The binder covers a surface of a DUF4174 domain-containing protein from Mucilaginibacter that takes in two helical stretches, a strand and nearby loops. It is a nanobody, numbered sequentially rather than by an antibody scheme. All structures and changes in binding here are computed, and none has been checked by measurement.

Target: MLKHLIVGMLVIGTYTQHTTKRTLLLFADKSSQNALKHQQQLLQADNAGLLQRDVDIKICDPKGATGKSNHVSSGFTVILIGKDKGEKLRSHQPVTSQKLFGVIDAMPMRKEEMAHTDLEE

Starting nanobody: QVQLVESGGGLVQPGGSLRLSCAASGSTSSLRRMGWYRQAPGEQRESVASMYSSGVEYYADSVKGRFTISRDNAKNTVALQMNSLKPEDTAVYYCHAAGPRRGRLVQYWGQGTQVTVSS

Modelled complex:
């Protein structure tokens, strides 16, 4: 319908110019380096799935500005931030890629992304 | 549409050093990871080192401490400094870049550059 097409065109234009990505924040201090290493190994094993889902990884000091903004002060914490800038997952233990992908794949925006992928294959 | 151009391969003696460079051109804003793979004759291609756009680095265990990946300024260039080279490092080295497009993974490969470690 015309409203859908006009909104779709504006959303498509805005969407194609929108560079927001999902962000996985990994907080670790000196006492939690083993948890960080474990988390990085899990993520590297499923790197293709992370890239497909537009996930960027950042390693952060809990005592820095990002830690303060996310209410993290020490130890190991992993936080998933969605494209709407909302917190979607928080854990003080390494998370599996299966859990992470399950959270992302349930999001409405992710479902819309997948609705467009097979048109060119 | 991204093109990757490698340089820096060659012949070197064991214990020597080489620096590989890869420049990306085209629609590079969607790239999320760049790095290096290698393939020796009769072997499968294996990941050597990679860097995410955030600066996070990954290395294969066999090269940790000897190889360093870096981003060379704002020119969408990634480099691999290879020190203490061994005959086992002999392979064709490929620049690789990847990112999402419409919810799927898109990957690009360079043509490869030969690295030979031999006396």
């Amino acid at each position: 319908m015309l409203k859908h097409l006009i909104v779709g065109m504006l959303v498509i234009g805005t969407y194609t110019q929108h560079t927001t990505k999902r962000t996985l924040l990994l907080f670790a201090d000196k006492s939690s380096q083993n948890a960080l290493k474990h988390q990085q190994q899990l993520l590297q094993a499923d790197n293709a799935g992370l890239l497909q889902r537009d996930v960027d990884i950042k390693i952060c000091d809990p005592k820095g500005a990002t830690g303060k903004s996310n209410h993290v002060s020490s130890g190991f914490t992993v936080i998933l931030i969605g494209k709407d800038k909302g917190e979607k997952l928080r854990s003080h233990q390494p998370v599996t890629s299966q859990k992470l992908f399950g959270v992302i794949d349930a999001m409405p925006m992710r479902k819309e992304e997948m609705a467009h992928t097979d048109l060119e294959e | 549409q991204v093109q990757l151009v490698e340089s820096g391969g060659g012949l070197v003696q064991p214990g020597g050093s080489l620096r590989l460079s890869c420049a990306a051109s085209g629609s590079t804003s969607s790239l999320r990871r760049m790095g290096w793979y290698r393939q020796a004759p009769g072997e499968q291609r294996e990941s050597v080192a990679s860097m995410y756009s955030s600066g996070v680095e990954y290395y294969a265990d066999s090269v940790k401490g000897r190889f360093t990946i870096s981003r060379d300024n704002a020119k969408n260039t990634v480099a691999l400094q290879m020190n203490s080279l061994k005959p086992e490092d002999t392979a064709v080295y490929y620049c690789h870049a990847a990112g999402p497009r419409r919810g799927r993974l898109v990957q690009y490969w360079g043509q490869g550059t030969q690295v030979t470690v031999s006396s």

Each variant mutates the incumbent, the best design so far, and is compared with it.

Is predicted binding worse or better with Y52E+S54A? Worse. In CDR2, Tyr52 hydrogen-bonds to the target's Asn47 and rests against its Ile57, whose backbone bonds to the binder's Ser54. Glutamate removes the ring and alanine the hydroxyl. Either could matter, but the variant has no reliable pose to inspect.

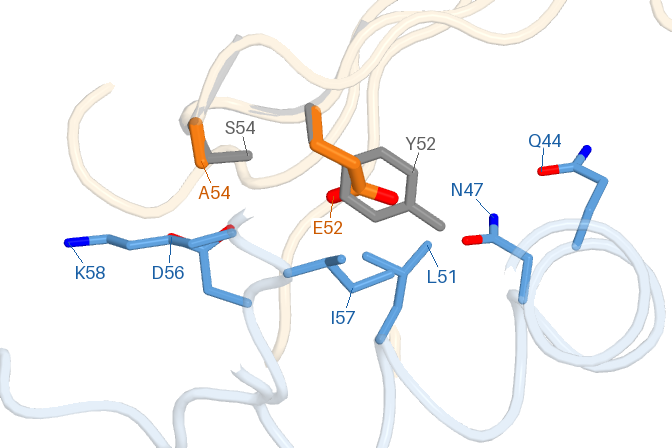
Y52E+S54A overlaid on the earlier pose near target Asn47 and Ile57, with old side chains gray, new ones orange and target residues blue. In every panel, a dashed line is a polar contact in that particular model; the text goes by what most predictions agree on, which may be fewer bonds.

Does Y52N+S54H make this a weaker binder? Yes, it is predicted to be weaker. Again the pose is uncertain. Both replacements can form hydrogen bonds, so polarity alone seems insufficient: asparagine lacks tyrosine's reach, and histidine may crowd the target strand.

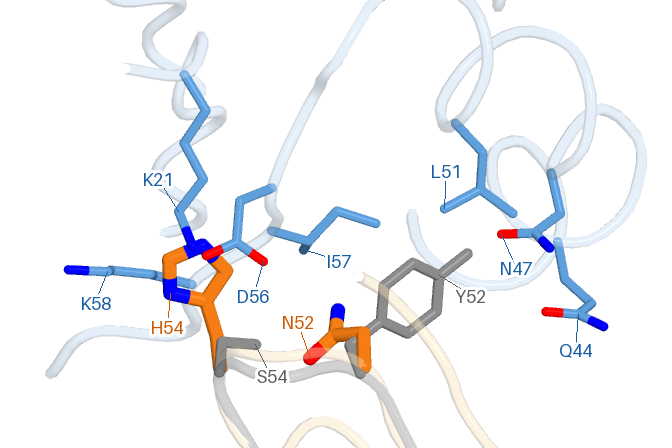
Y52N+S54H overlaid on the earlier pose near target Asn47 and Ile57.

Does S53E+Y58F tend to improve or spoil modelled binding? It improves it, and becomes the incumbent. In CDR2, Ser53 only grazes the target; glutamate forms a salt bridge with target Lys21, despite the like charge of target Asp56 nearby. Phe58 keeps tyrosine's contact with target Gln44 and adds Gln40. Either gain might outweigh the hydrogen bond that the binder's Tyr52 loses.

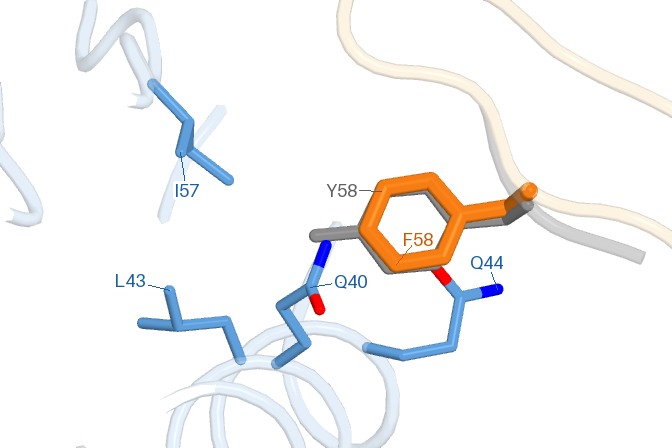
Y58F beside target Gln40 and Gln44.

Where does S54D+R104T stand in predicted binding? Far behind the incumbent, with no dependable pose. Ser54 bonds to target Asp56 and Ile57, so aspartate there would plausibly be repelled by Asp56. In CDR3, the shorter threonine may also forfeit Arg104's contact with target Thr117.

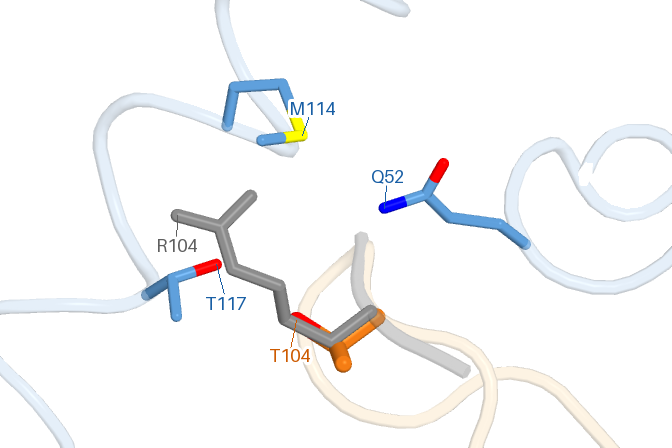
R104T overlaid on the earlier pose near target Thr117.

Claim: L31I+R33M is predicted to bind better than the incumbent. Agree or disagree? Agree, far better, and both CDR1 mutations are carried forward. Position 31 makes no lasting target contact before or after. Met33 lies against target Leu51 as arginine does, but an uncharged, greasy chain probably suits that leucine better. The binder's Tyr52 also regains its bond to target Asn47 and nestles against Asn47 and Leu51. An indirect contribution from Ile31 remains possible.

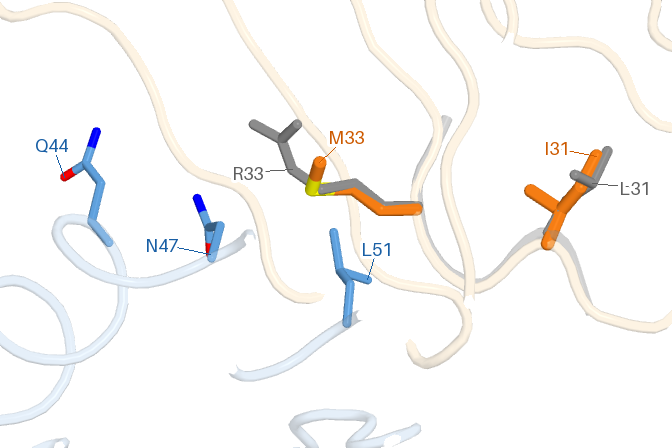
L31I+R33M with target Asn47 and Leu51.

Is binding expected to be worse or better with S54P+G103S? Much worse. Proline has neither serine's hydroxyl nor a backbone NH, and position 54 loses its bonds to target Asp56 and Ile57. The binder's Tyr52 hydrogen bond and Glu53 salt bridge also vanish. In CDR3, Ser103 trades a backbone bond to target Arg110 for contacts with Met114 and Thr117. The disrupted CDR2 looks the likelier cause.

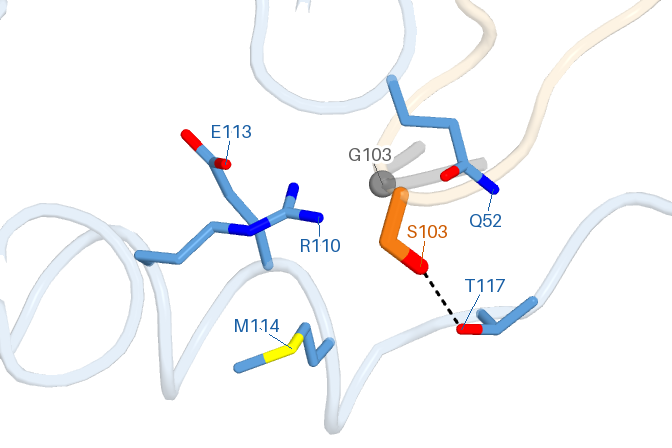
G103S near target Arg110, Met114 and Thr117.

Does E53F+F58L weaken predicted binding? Yes, greatly. Phenylalanine cannot replace Glu53's salt bridge to target Lys21, and leucine lacks the flat ring that Phe58 lays against target Gln40, Gln44 and Ile57. With no trustworthy pose, the two effects cannot be separated.

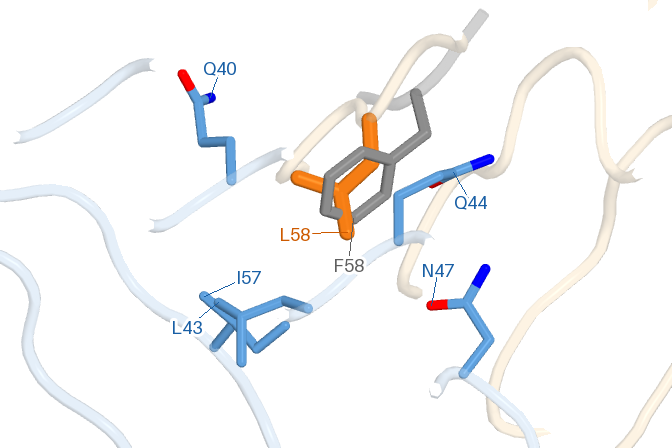
F58L overlaid on the earlier pose near target Gln40, Gln44 and Ile57.

Does G103E+R104Y help or harm modelled binding? It seems to do neither, so the incumbent stays. Glu103 moves its backbone bond from target Arg110 to Gln52 and touches Met114. Tyr104 leaves target Thr117 and merely brushes Gln52, while the binder's Arg102 loses its contacts. This part of CDR3 appears tolerant of rearrangement.

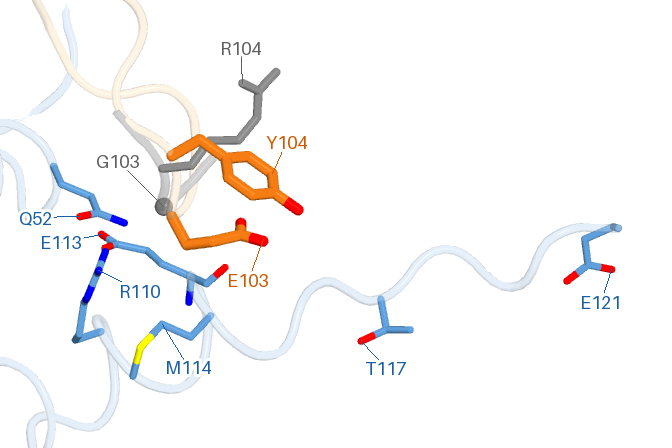
G103E+R104Y near target Gln52, Arg110, Met114 and Thr117.

Where do the predictions place R102H+G103N? About level with the incumbent. His102 only skims the target, giving up arginine's hold on Thr117 and Glu120. Asparagine's amide adds bonding capacity, and residue 103 now bonds to target Gln52, Arg110 and Thr117. The binder's Ser54 loses its bond to target Ile57. Gains and losses may cancel.

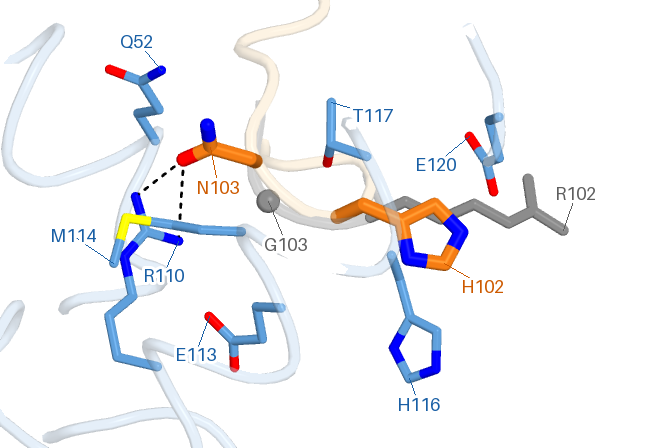
R102H+G103N near target Gln52, Arg110, Thr117 and Glu120.

Claim: M33Q+V56W improves predicted binding. Agree or disagree? Disagree; it is about equal. Gln33 keeps the contact with target Leu51 and bonds to Asn47. In CDR2, Val56 lies along target Ile57, Lys58 and Ile59; tryptophan keeps both isoleucines, reaches Leu43 and bonds to Gln40. The binder's Phe58 loses target Gln40 and Ile57, so the larger ring may simply take over its neighbour's territory.

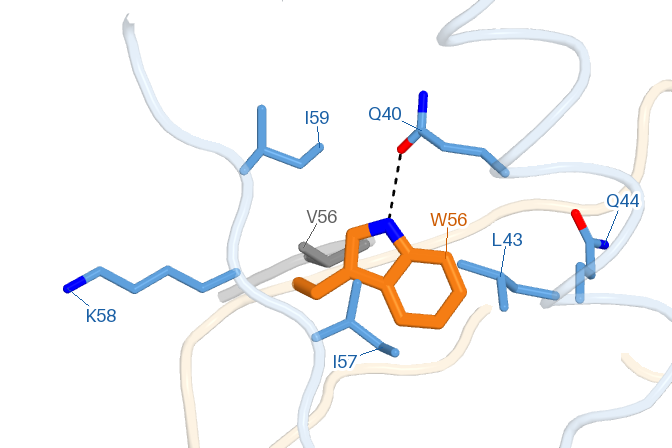
V56W among target Gln40, Leu43, Ile57 and Ile59.

Is computed binding worse or better with A98L+P100L? Far worse. In CDR3, Ala98 scarcely reaches target Leu51, and Pro100 sits against target Asp54. Both new leucines press on Leu51, yet the binder's Arg102 and Gly103 lose their backbone bonds and its Arg32 leaves target Lys21. Extra bulk, or the loss of proline's rigidity, may distort the loop.

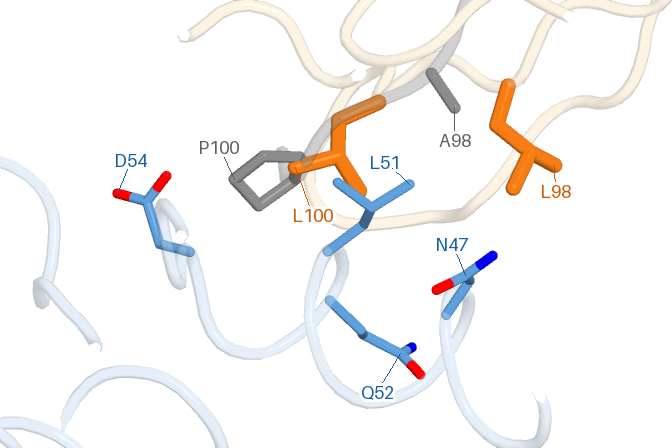
A98L+P100L near target Leu51 and Asp54.

Does F58Y+R102K give a weaker binder? No, predicted binding is essentially unchanged. The restored tyrosine keeps only target Gln44, shedding Gln40 and Ile57. Lys102 preserves arginine's contacts and forms a salt bridge with target Glu120, which may offset that loss and a few others along CDR2.

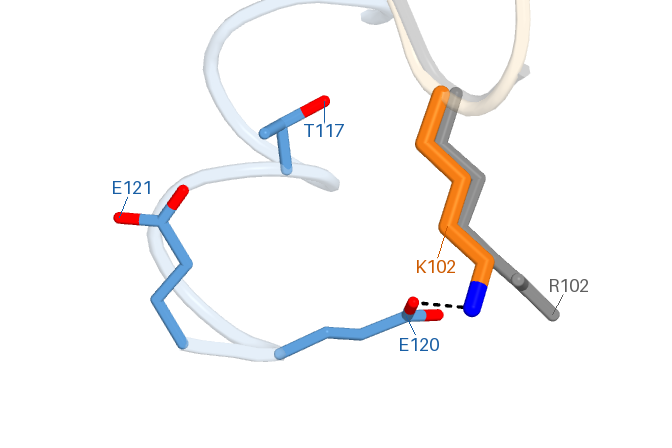
R102K near target Thr117 and Glu120.

Does G103T+L105F tend to improve or spoil predicted binding? It spoils it. Thr103 swaps the backbone bond to target Arg110 for one to Gln52, bonds to Thr117 and touches more of the helix. In CDR3, Leu105 fits against target Ala48, Leu51 and Gln52; phenylalanine loses Gln52. A rigid ring or a branched threonine may fit poorly, but the contacts do not settle why.

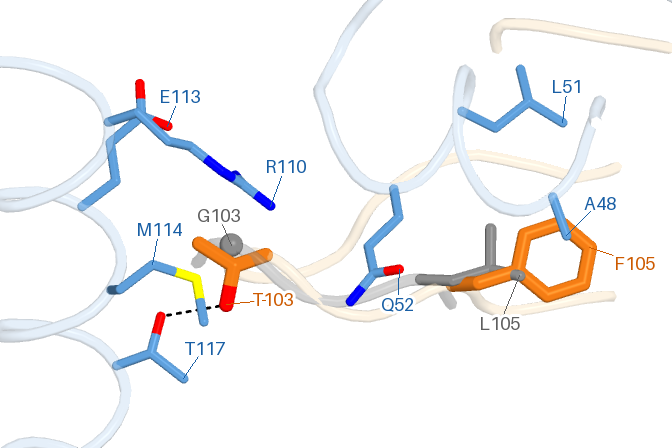
G103T+L105F near target Ala48, Leu51, Gln52 and Thr117.

Where does S30Q+A98F stand in modelled binding? Far behind the incumbent. Position 30, in CDR1, has no persistent target contact either way. Phe98 meets target Leu51 and Gln52, but the pose shifts: the binder's Ser54 loses its bonds to target Asp56, and its Arg102 the bond to target Thr117. As with leucine, bulk at 98 may pry the interface out of register.

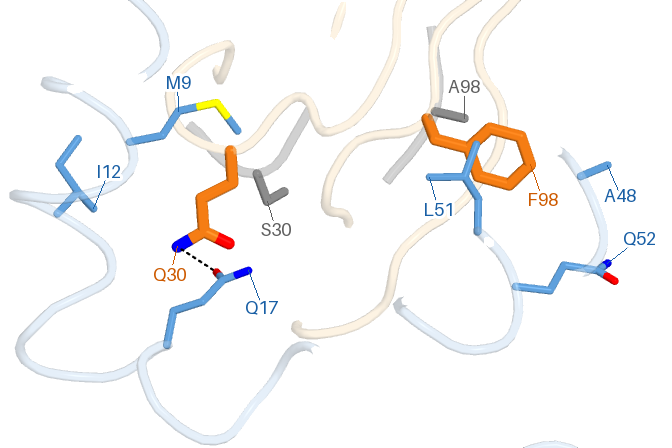
S30Q+A98F near target Leu51 and Gln52, with the old binder overlaid on the new pose.

Claim: Y52F+L105H is the better binder in the model. Agree or disagree? Disagree; it is far worse. Phe52 still touches target Asn47, Leu51 and Ile57 but has no hydroxyl to bond with Asn47. His105 keeps leucine's neighbours while bringing a polar ring against the target's nonpolar Ala48 and Leu51. Either mutation could be costly.

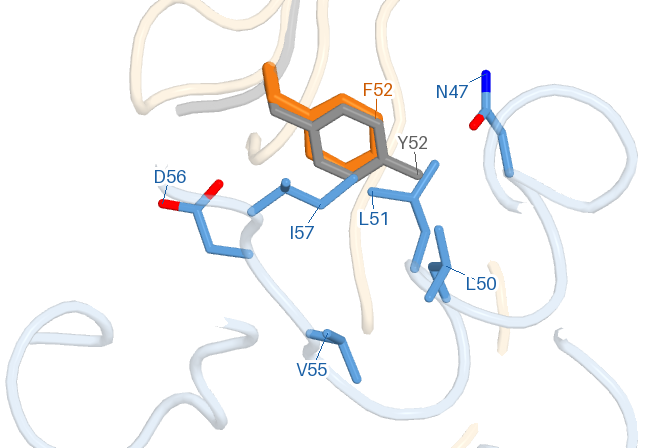
Y52F beside target Asn47, Leu51 and Ile57.

Is predicted binding worse or better with E53Q+R102F? Neither; it is about the same. Gln53 replaces the salt bridge to target Lys21 with a hydrogen bond, and the lost attraction may be balanced by less repulsion from target Asp56. Phe102 exchanges target Thr117 and Glu120 for His116.

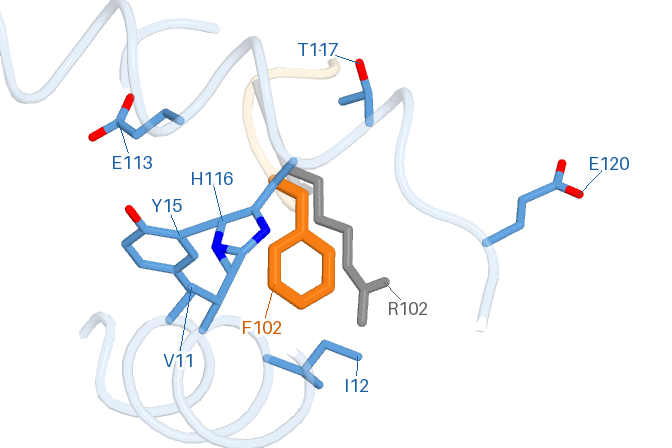
R102F near target His116, Thr117 and Glu120.

The best design overall carries L31I+R33M+S53E+Y58F and is predicted to bind far better than the start, with a confidently modelled interface.

Final nanobody: QVQLVESGGGLVQPGGSLRLSCAASGSTSSIRMMGWYRQAPGEQRESVASMYESGVEFYADSVKGRFTISRDNAKNTVALQMNSLKPEDTAVYYCHAAGPRRGRLVQYWGQGTQVTVSS

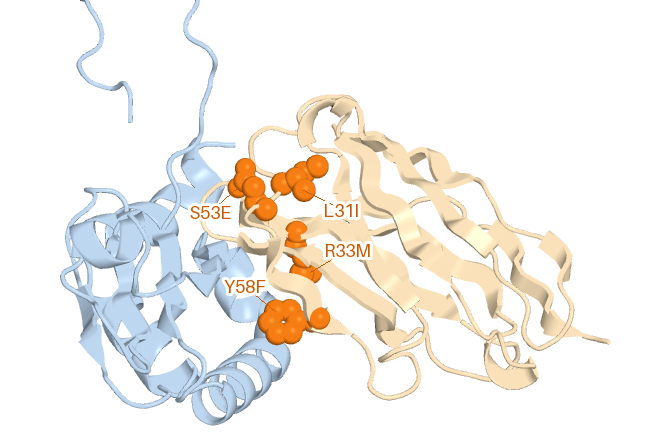
The final complex, with the target pale blue, the binder pale orange and side chains that differ from the start as orange spheres.

Because the mutations come in pairs, preferences at single positions are inferences. The predictions favor an interface anchored by CDR2: tyrosine at 52 for the target's Asn47 and Ile57, serine at 54 for its Asp56 and Ile57, glutamate or glutamine at 53 for its Lys21, and an aromatic ring at 58 for its Gln44. Around target Leu51, they favor an uncharged methionine or glutamine at binder position 33, leucine at 105 and a small alanine at 98, with Pro100 retained. Ile31 accompanies the largest gain without a steady contact of its own. Binder positions 56 and 102 to 104 accept some quite different side chains, without a predicted gain. Avoid replacing Tyr52 or Ser54, enlarging Ala98 or putting a ring at 105: every variant that does so falls behind, even when it makes new contacts.